User: The target is the CRISPR system Cms protein Csm2 from Pseudomonadota: MSYSNTNTSSSPVEWTVTLKLDPPLAGDLFSTQAERAARKCRSSKTENKSTQIRRFYDELVLWHEQVKTAPDPKAKFREIEPYLQMLRAKAAYARARKLIDENFRVLVNALLDGIKDPASLENGKLFFEAFLGFRKFLEMNEK

The starting binder is a nanobody, numbered sequentially along its chain: EVQLVESGGGLVQAGGSLRLSCVASGISLKDGILAWYRQPPGNERDWVATIVRDRTFYADSVKGRFTVSRDNAKNTLYLQMNSLEPEDTATYYCWDIRHVIWGQGTLVTVSS

The predicted pose of the binder on its target:
């Protein structure tokens, strides 16, 4: 038998992650944690392409900018929170189309779980920036 | 275009101090996620300290001894290292996580 039947395999133990984005922040949130996430969410030939990953980042930036520049950031956050949470559905759709892998879907959900207010939204954006930086670092320096 | 240049390393006795500098060109450090990493001889790179906006974070092994800071006017990241121990011997690198550029590093050797 020259190949295995991967379609009949039981589900492996899935990666889990929790991001604490409210202060006090873990000292390694933007370093070791972001790098570990980047290792779990590396690109393949078909999944987790940079263009797909960046779409989620760009939307997070959009909501962050609206909240950051609002006269009352807390009120604005409450207003936009349902739309921010739609990223869960967008990740599920992208996963179903095999544009992202399960690890990145899990990461998106963990990020959204940690975003509760304007401060944690900003920290979530910063975490995503560190994550993208480490993804690029790994792409250039490791197979 | 983007360049990071570390300096300030050298040989120092245990208990001594050094200040490392990292001068950036081609980018502004003002809004970066800036970190110091170190690579001890024959070992993997370890995270040391991060500064983002006005917040600083430290590895447990250096807390209370090292201080990271930024001078926006000079576009320079600093690492003040006090109470140095032989275990701090490493090549130290600065990094703006938004960019995939490491400098050449600066060697710190702590003798007992």
């Amino acid at each position: 038998m020259s190949y295995s039947n991967t379609n009949t395999s039981s589900s492996p133990v899935e990666w889990t992650v929790t991001l604490k984005l409210d202060p006090p922040l873990a000292g390694d949130l933007f370093s070791t944690q972001a790098e570990r996430a980047a290792r779990k969410c590396r690109s393949s030939k078909t999944e987790n392409k940079s263009t797909q990953i960046r779409r989620f980042y760009d939307e997070l930036v959009l909501w962050h900018e609206q909240v950051k520049t609002a006269p009352d950031p807390k009120a604005k956050f409450r207003e936009i929170e349902p739309y921010l949470q739609m990223l869960r559905a967008k990740a599920a759709y992208a996963r179903a189309r095999k544009l992202i892998d399960e690890n990145f879907r899990v990461l998106v959900n963990a990020l959204l779980d940690g975003i509760k207010d304007p401060a944690s939204l900003e920290n979530g954006k910063l975490f995503f920036e560190a994550f993208l930086g480490f993804r690029k670092f790994l792409e250039m320096n490791e197979k | 275009e983007v360049q990071l240049v570390e300096s300030g390393g050298g040989l120092v006795q245990a208990g001594g101090s050094l200040r490392l500098s990292c001068v950036a060109s081609g980018i502004s450090l003002k809004d970066g996620i800036l970190a110091w990493y170190r690579q001890p001889p024959g070992n993997e790179r370890d995270w040391v300290a991060t500064i983002v906006r006005d917040r600083t974070f430290y590895a447990d092994s250096v807390k209370g001894r090292f201080t990271v800071s930024r001078d926006n006017a000079k576009n320079t990241l600093y690492l003040q290292m006090n109470s140095l121990e032989p275990e701090d011997t490493a090549t130290y690198y600065c990094w703006d996580i938004r960019h995939v550029i490491w400098g050449q590093g600066t060697l710190v050797t702590v003798s007992s």

Advisor: Every structure and every effect on binding here is a computational prediction, not a measurement.

User: Trial 1 is R55H/V100D in the binder. Does it reduce affinity relative to the parent, meaning the best design so far?

Advisor: Yes, predicted affinity drops sharply. In the parent, R55 in CDR2 hydrogen-bonds to the target's N123, while V100 in CDR3 rests against the target's K136, F137 and M140. The variant has no reliable bound pose. Histidine may be too short for that bond, and aspartate brings charge to a largely nonpolar patch, but their effects cannot be separated.

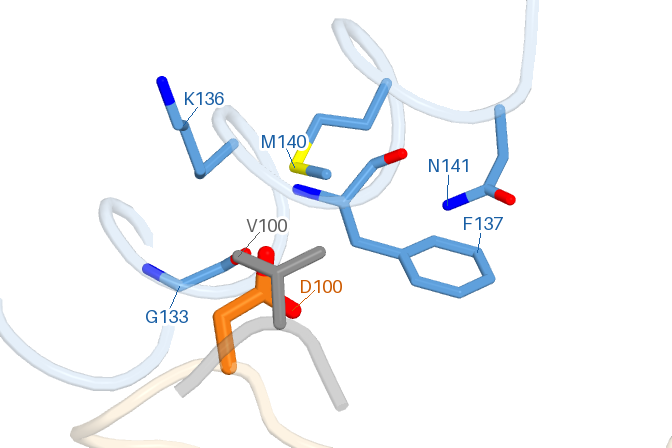
V100D overlaid on the parent's pose near target G133, K136, F137, M140 and N141, with the old side chain gray, the new one orange and target residues blue. Dashes in these pictures mark polar contacts in a single prediction; the text goes by what most predictions agree on, which may be fewer bonds.

User: Trial 2 is I97T. Does it retain, exceed or fall short of the parent's binding?

Advisor: It is predicted to fall far short. I97 in CDR3 sits against A130 and F134 on a target helix, and with threonine the binder cannot be placed with confidence. Threonine is shorter and carries a hydroxyl, which probably suits this hydrophobic spot poorly.

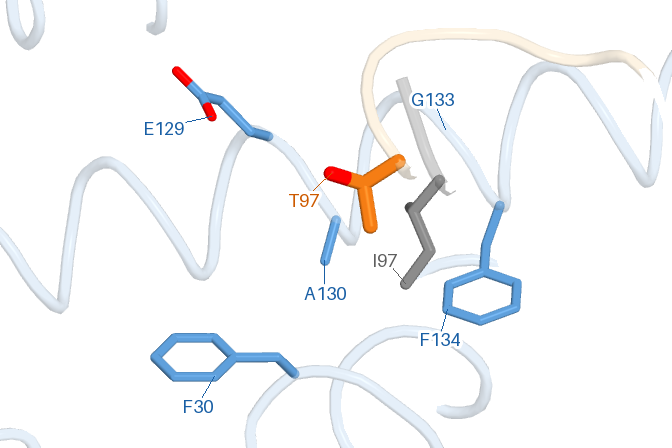
I97T beside target F30, E129, A130, G133 and F134.

User: Trial 3 is I97L. Does this variant retain less affinity than the parent?

Advisor: Yes, much less in the prediction. Isoleucine's fit against the target's A130 and F134 gives way to an uncertain pose. Leucine has the same size and similar hydrophobicity but branches one carbon farther from the backbone, so shape appears to matter here.

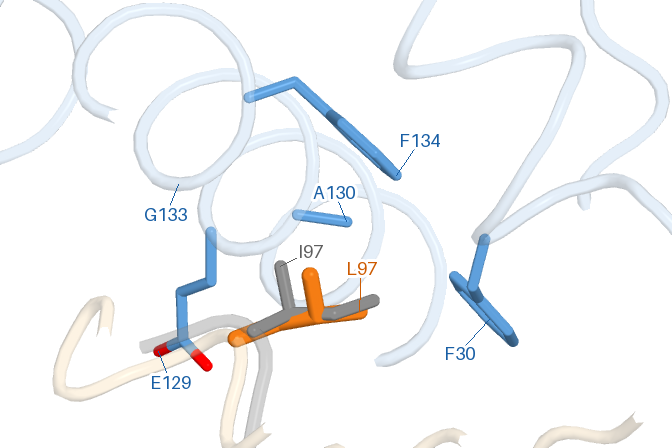
I97L with target F30, E129, A130, G133 and F134.

User: Could I97V, in trial 4, weaken the interaction?

Advisor: Yes, it is expected to weaken it greatly, and no dependable pose emerges. Valine keeps isoleucine's branching but lacks its terminal methyl group. That extra reach may be needed to fill the space by the target's A130 and F134.

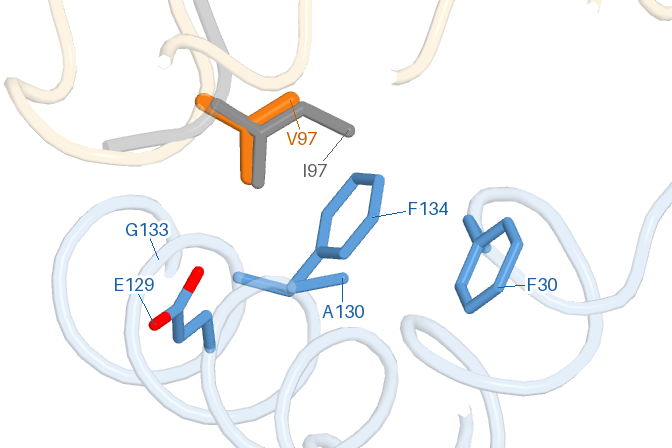
I97V near target F30, E129, A130, G133 and F134.

User: Trial 5 is I33M/R55M. Does it do anything to binding at all?

Advisor: Yes, it strengthens predicted binding, and this variant becomes the parent. In CDR1, I33 contacts the target's L126, whereas M33 also reaches A130. At binder position 55, the hydrogen bond to the target's N123 is replaced by light contact with L25, F30, N123 and L126. Flexible, nonpolar methionines plausibly suit this mostly hydrophobic surface, though this trial cannot assign the gain to either one.

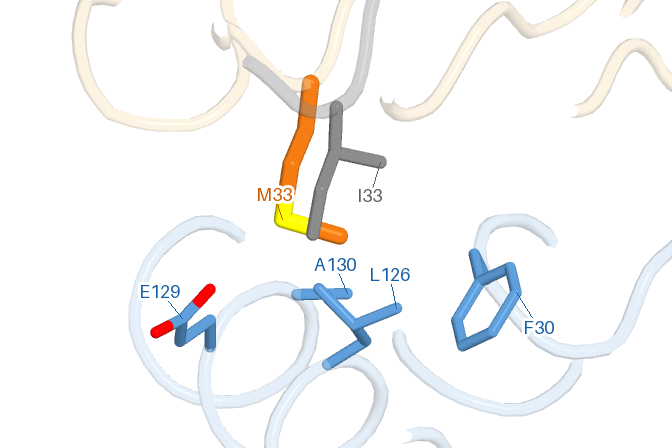
I33M among target F30, L126, E129 and A130.

User: Trial 6 is W95G. How does it bind compared with the new parent?

Advisor: It is modelled to bind more tightly, so W95G is carried forward. W95 in CDR3 lies against the target's F134 and F137, while glycine makes no consistent contact. The contacts do not explain the gain. Removing the bulky ring might let CDR3 settle better, but that is conjecture.

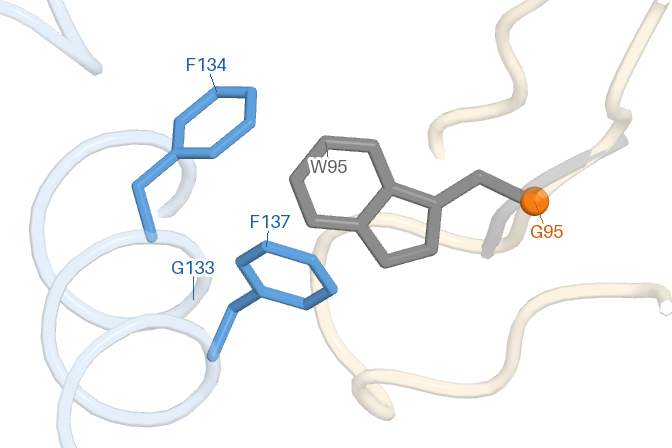
W95G opposite target G133, F134 and F137.

User: Does V100P, in trial 7, reduce affinity for the target?

Advisor: Yes, computed affinity falls steeply. The parent's V100 nestles against the target's G133, K136, F137 and M140, but the proline variant has no trustworthy pose. Proline restricts the backbone and removes its amide hydrogen, which could distort CDR3.

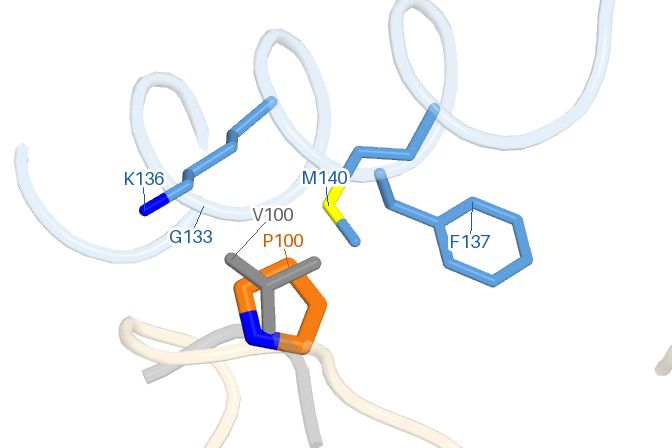
V100P alongside target G133, K136, F137 and M140.

User: Trial 8 is T50R/I97V. Does it match the parent's binding, exceed it or fall short?

Advisor: It falls well short in the prediction, with its placement unresolved. In the parent, T50 in CDR2 only grazes the target's S31, and I97 meets A130 and F134. Arginine could crowd the target loop, but I97V alone is damaging in trial 4, so T50R need not be responsible.

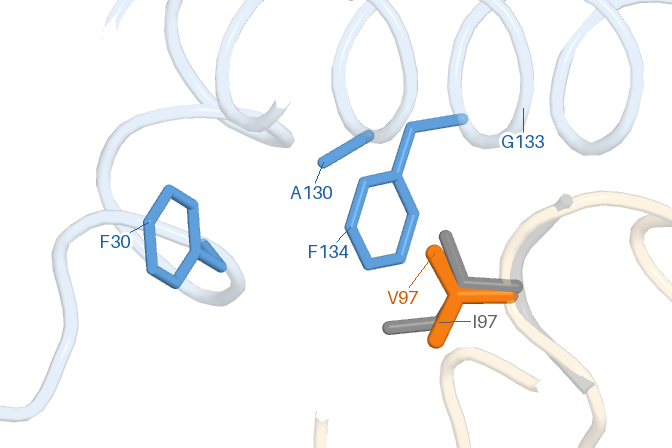
I97V overlaid on the parent's pose beside target F30, A130, G133 and F134.

User: Trial 9 is M55R. Does it hold less affinity than the parent?

Advisor: Yes, it is predicted to hold far less. M55 brushes the target's L25, F30, N123 and L126, and arginine restores the hydrogen bond to N123. That bond apparently does not make up for placing a charge beside nonpolar residues. This single reversal suggests that methionine at 55 contributes to the gain in trial 5.

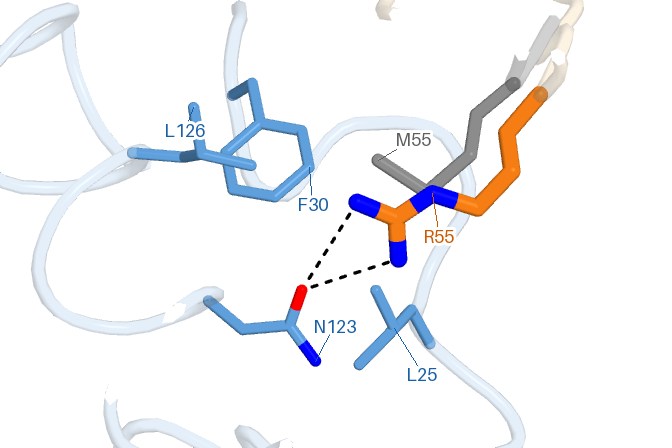
M55R near target L25, F30, N123 and L126.

User: Could F57S, in trial 10, weaken the interaction?

Advisor: Yes, it is expected to weaken it severely. F57 in CDR2 covers L25, G27 and F30 in a target loop, and with serine no convincing pose remains. A small polar side chain presumably cannot replace the ring's broad nonpolar surface.

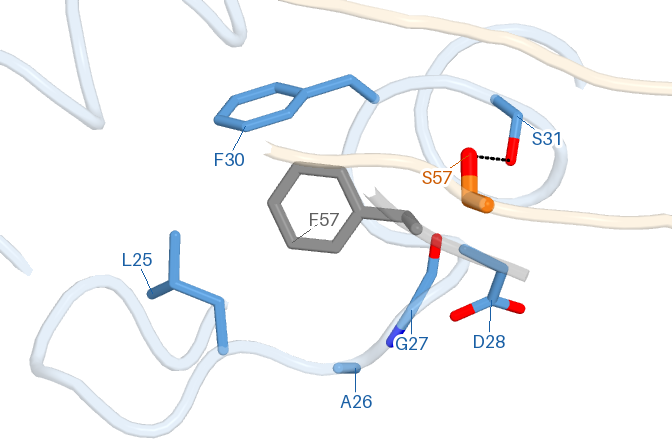
F57S facing target L25, A26, G27, D28, F30 and S31.

User: Trial 11 is I97A. Does it affect binding at all?

Advisor: Yes, modelled binding becomes much weaker, and the binder's position is uncertain. Alanine removes most of the side chain that meets the target's A130 and F134, probably leaving a gap. That agrees with valine also being too small.

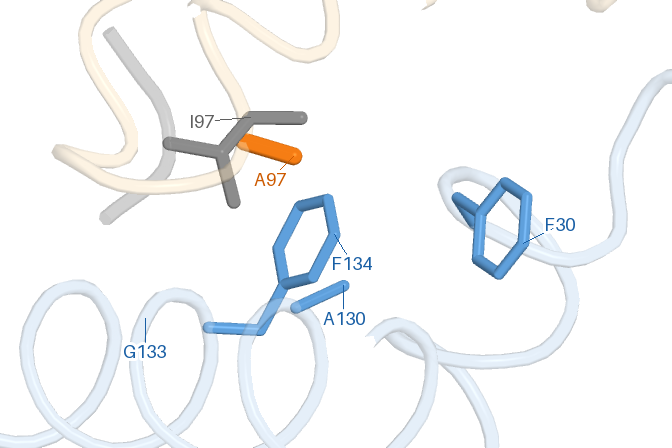
I97A with target F30, A130, G133 and F134.

User: Trial 12 is F57W. Describe its binding compared with the parent's.

Advisor: It is predicted to bind far more weakly, without a reliable pose. Tryptophan is still aromatic, but its larger ring system may not fit where phenylalanine meets the target's L25, G27 and F30. Taken with F57S, this suggests a site that selects for size and shape.

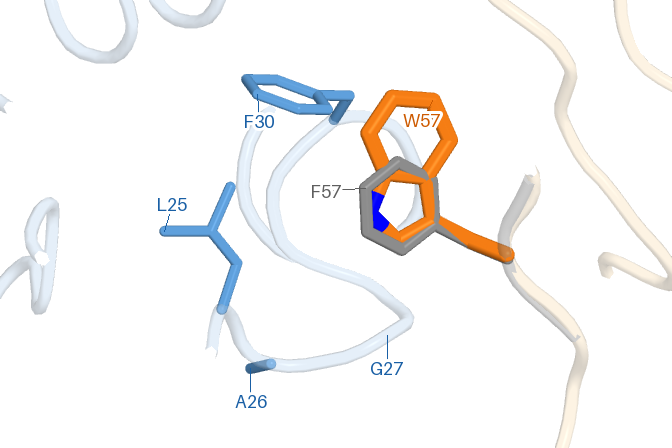
F57W overlaid on the parent's pose by target L25, A26, G27 and F30.

User: Does I97P, in trial 13, lower affinity?

Advisor: Yes, it lowers predicted affinity drastically, and the complex has no well-defined arrangement. Proline lacks isoleucine's reach toward the target's A130 and F134, and it may also bend CDR3 unfavorably.

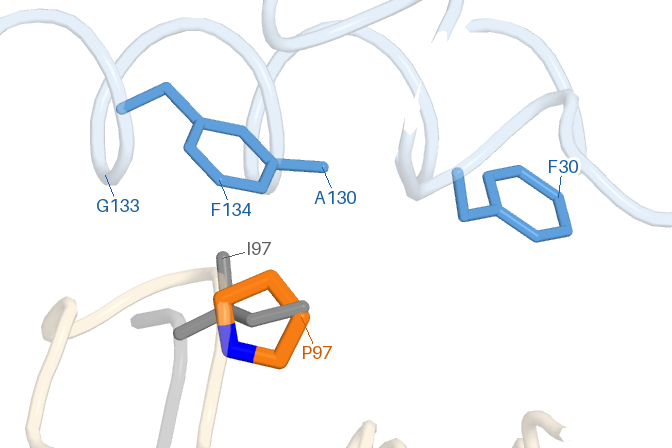
I97P beside target F30, A130, G133 and F134.

User: Trial 14 is R98K/V100D. Does it retain, exceed or fall short of the parent's binding?

Advisor: Its computed binding falls far short. R98 in CDR3 lies against the target's E129 and forms a salt bridge with it, while V100 contacts G133, K136, F137 and M140. The variant cannot be positioned reliably. Lysine keeps the charge but loses arginine's flat, multipoint bonding group. V100D appears in both this pair and trial 1, which makes it suspect, but neither replacement is tested alone.

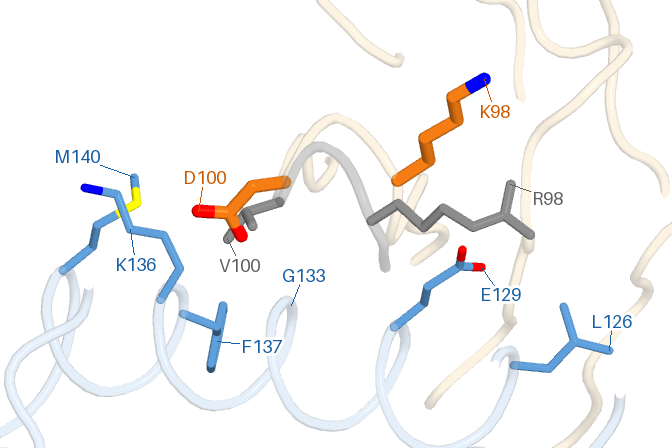
R98K/V100D overlaid on the parent's pose with target L126, E129, G133, K136, F137 and M140.

User: Trial 15 is M33I/I97A. Does it keep less affinity than the parent?

Advisor: Yes, far less is predicted. I33 keeps methionine's contacts with the target's L126 and A130 and adds E129. A97 loses isoleucine's contact with F134 and only skims E129, A130 and G133. Since I97A is harmful alone, it could account for the drop, leaving the effect of M33I unclear.

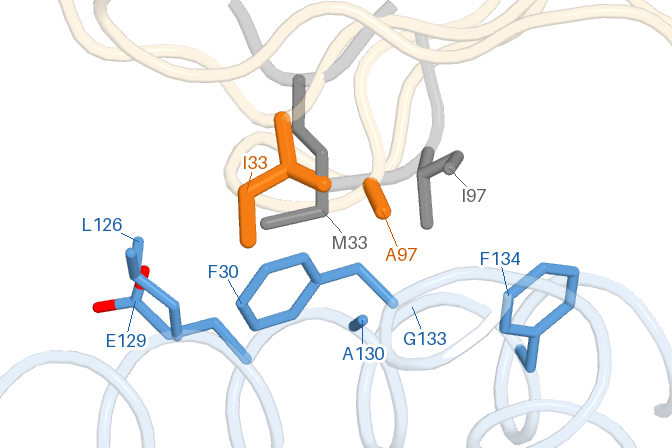
M33I/I97A among target F30, L126, E129, A130, G133 and F134.

User: Could R53S, in trial 16, weaken the interaction?

Advisor: That is unlikely, as it is predicted to strengthen it, and the replacement is kept. R53 in CDR2 forms a salt bridge with the target's E122, whereas serine has no lasting contact. The binder's R98 also stops lying closely against E129, though their salt bridge persists. These losses do not explain the gain, but they suggest the E122 bridge is dispensable.

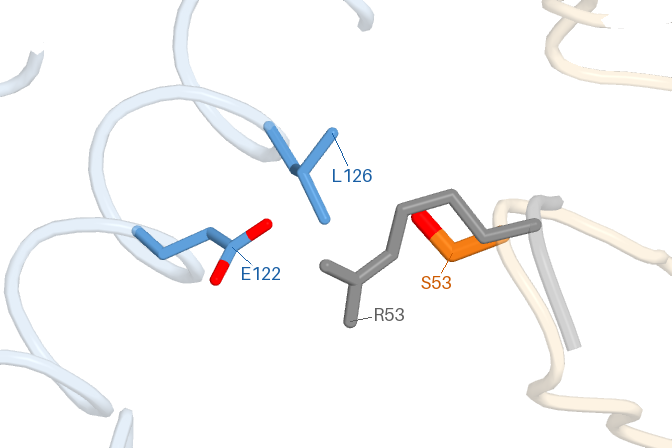
R53S near target E122 and L126.

User: Which design is best overall?

Advisor: It is I33M/R53S/R55M/W95G, with a confidently modelled interface and much better predicted binding than the start: EVQLVESGGGLVQAGGSLRLSCVASGISLKDGMLAWYRQPPGNERDWVATIVSDMTFYADSVKGRFTVSRDNAKNTLYLQMNSLEPEDTATYYCGDIRHVIWGQGTLVTVSS

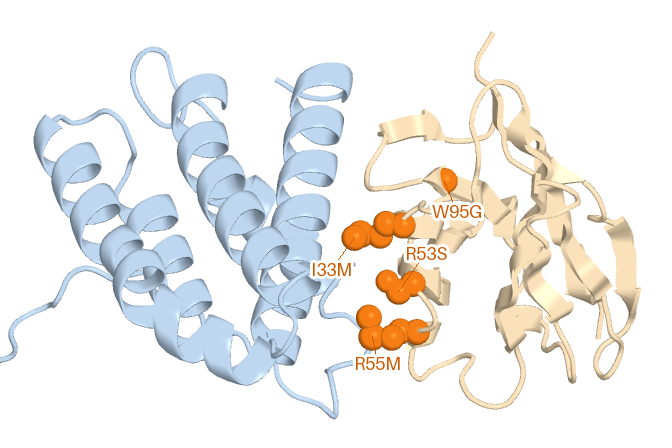
The final complex, with the target pale blue, the binder pale orange and side chains that differ from the start as orange spheres.

User: What does this target want from a binder?

Advisor: The predictions favor closely fitted nonpolar side chains across a target loop and the neighboring helical surface. The clearest preferences are isoleucine at binder position 97, against the target's A130 and F134, and phenylalanine at 57, against L25, G27 and F30. Methionine is favored over arginine at 55, beside the target's F30. Valine serves well at 100, against G133, K136 and F137.

The binder's M33 meets the target's L126 and A130, and its R98 pairs with E129, although neither is tested alone. Three unvaried binder residues complete the interface: framework W47 on the target's G27, D28 and S31, V52 in CDR2 on F30 and L126, and framework W102 on F137.

At binder positions 53 and 95, the predictions prefer small serine and glycine to the original arginine and tryptophan, despite the lost contacts. They argue against shortening or reshaping I97, shrinking or enlarging F57, restoring arginine at 55, and putting proline or, less certainly, aspartate at 100.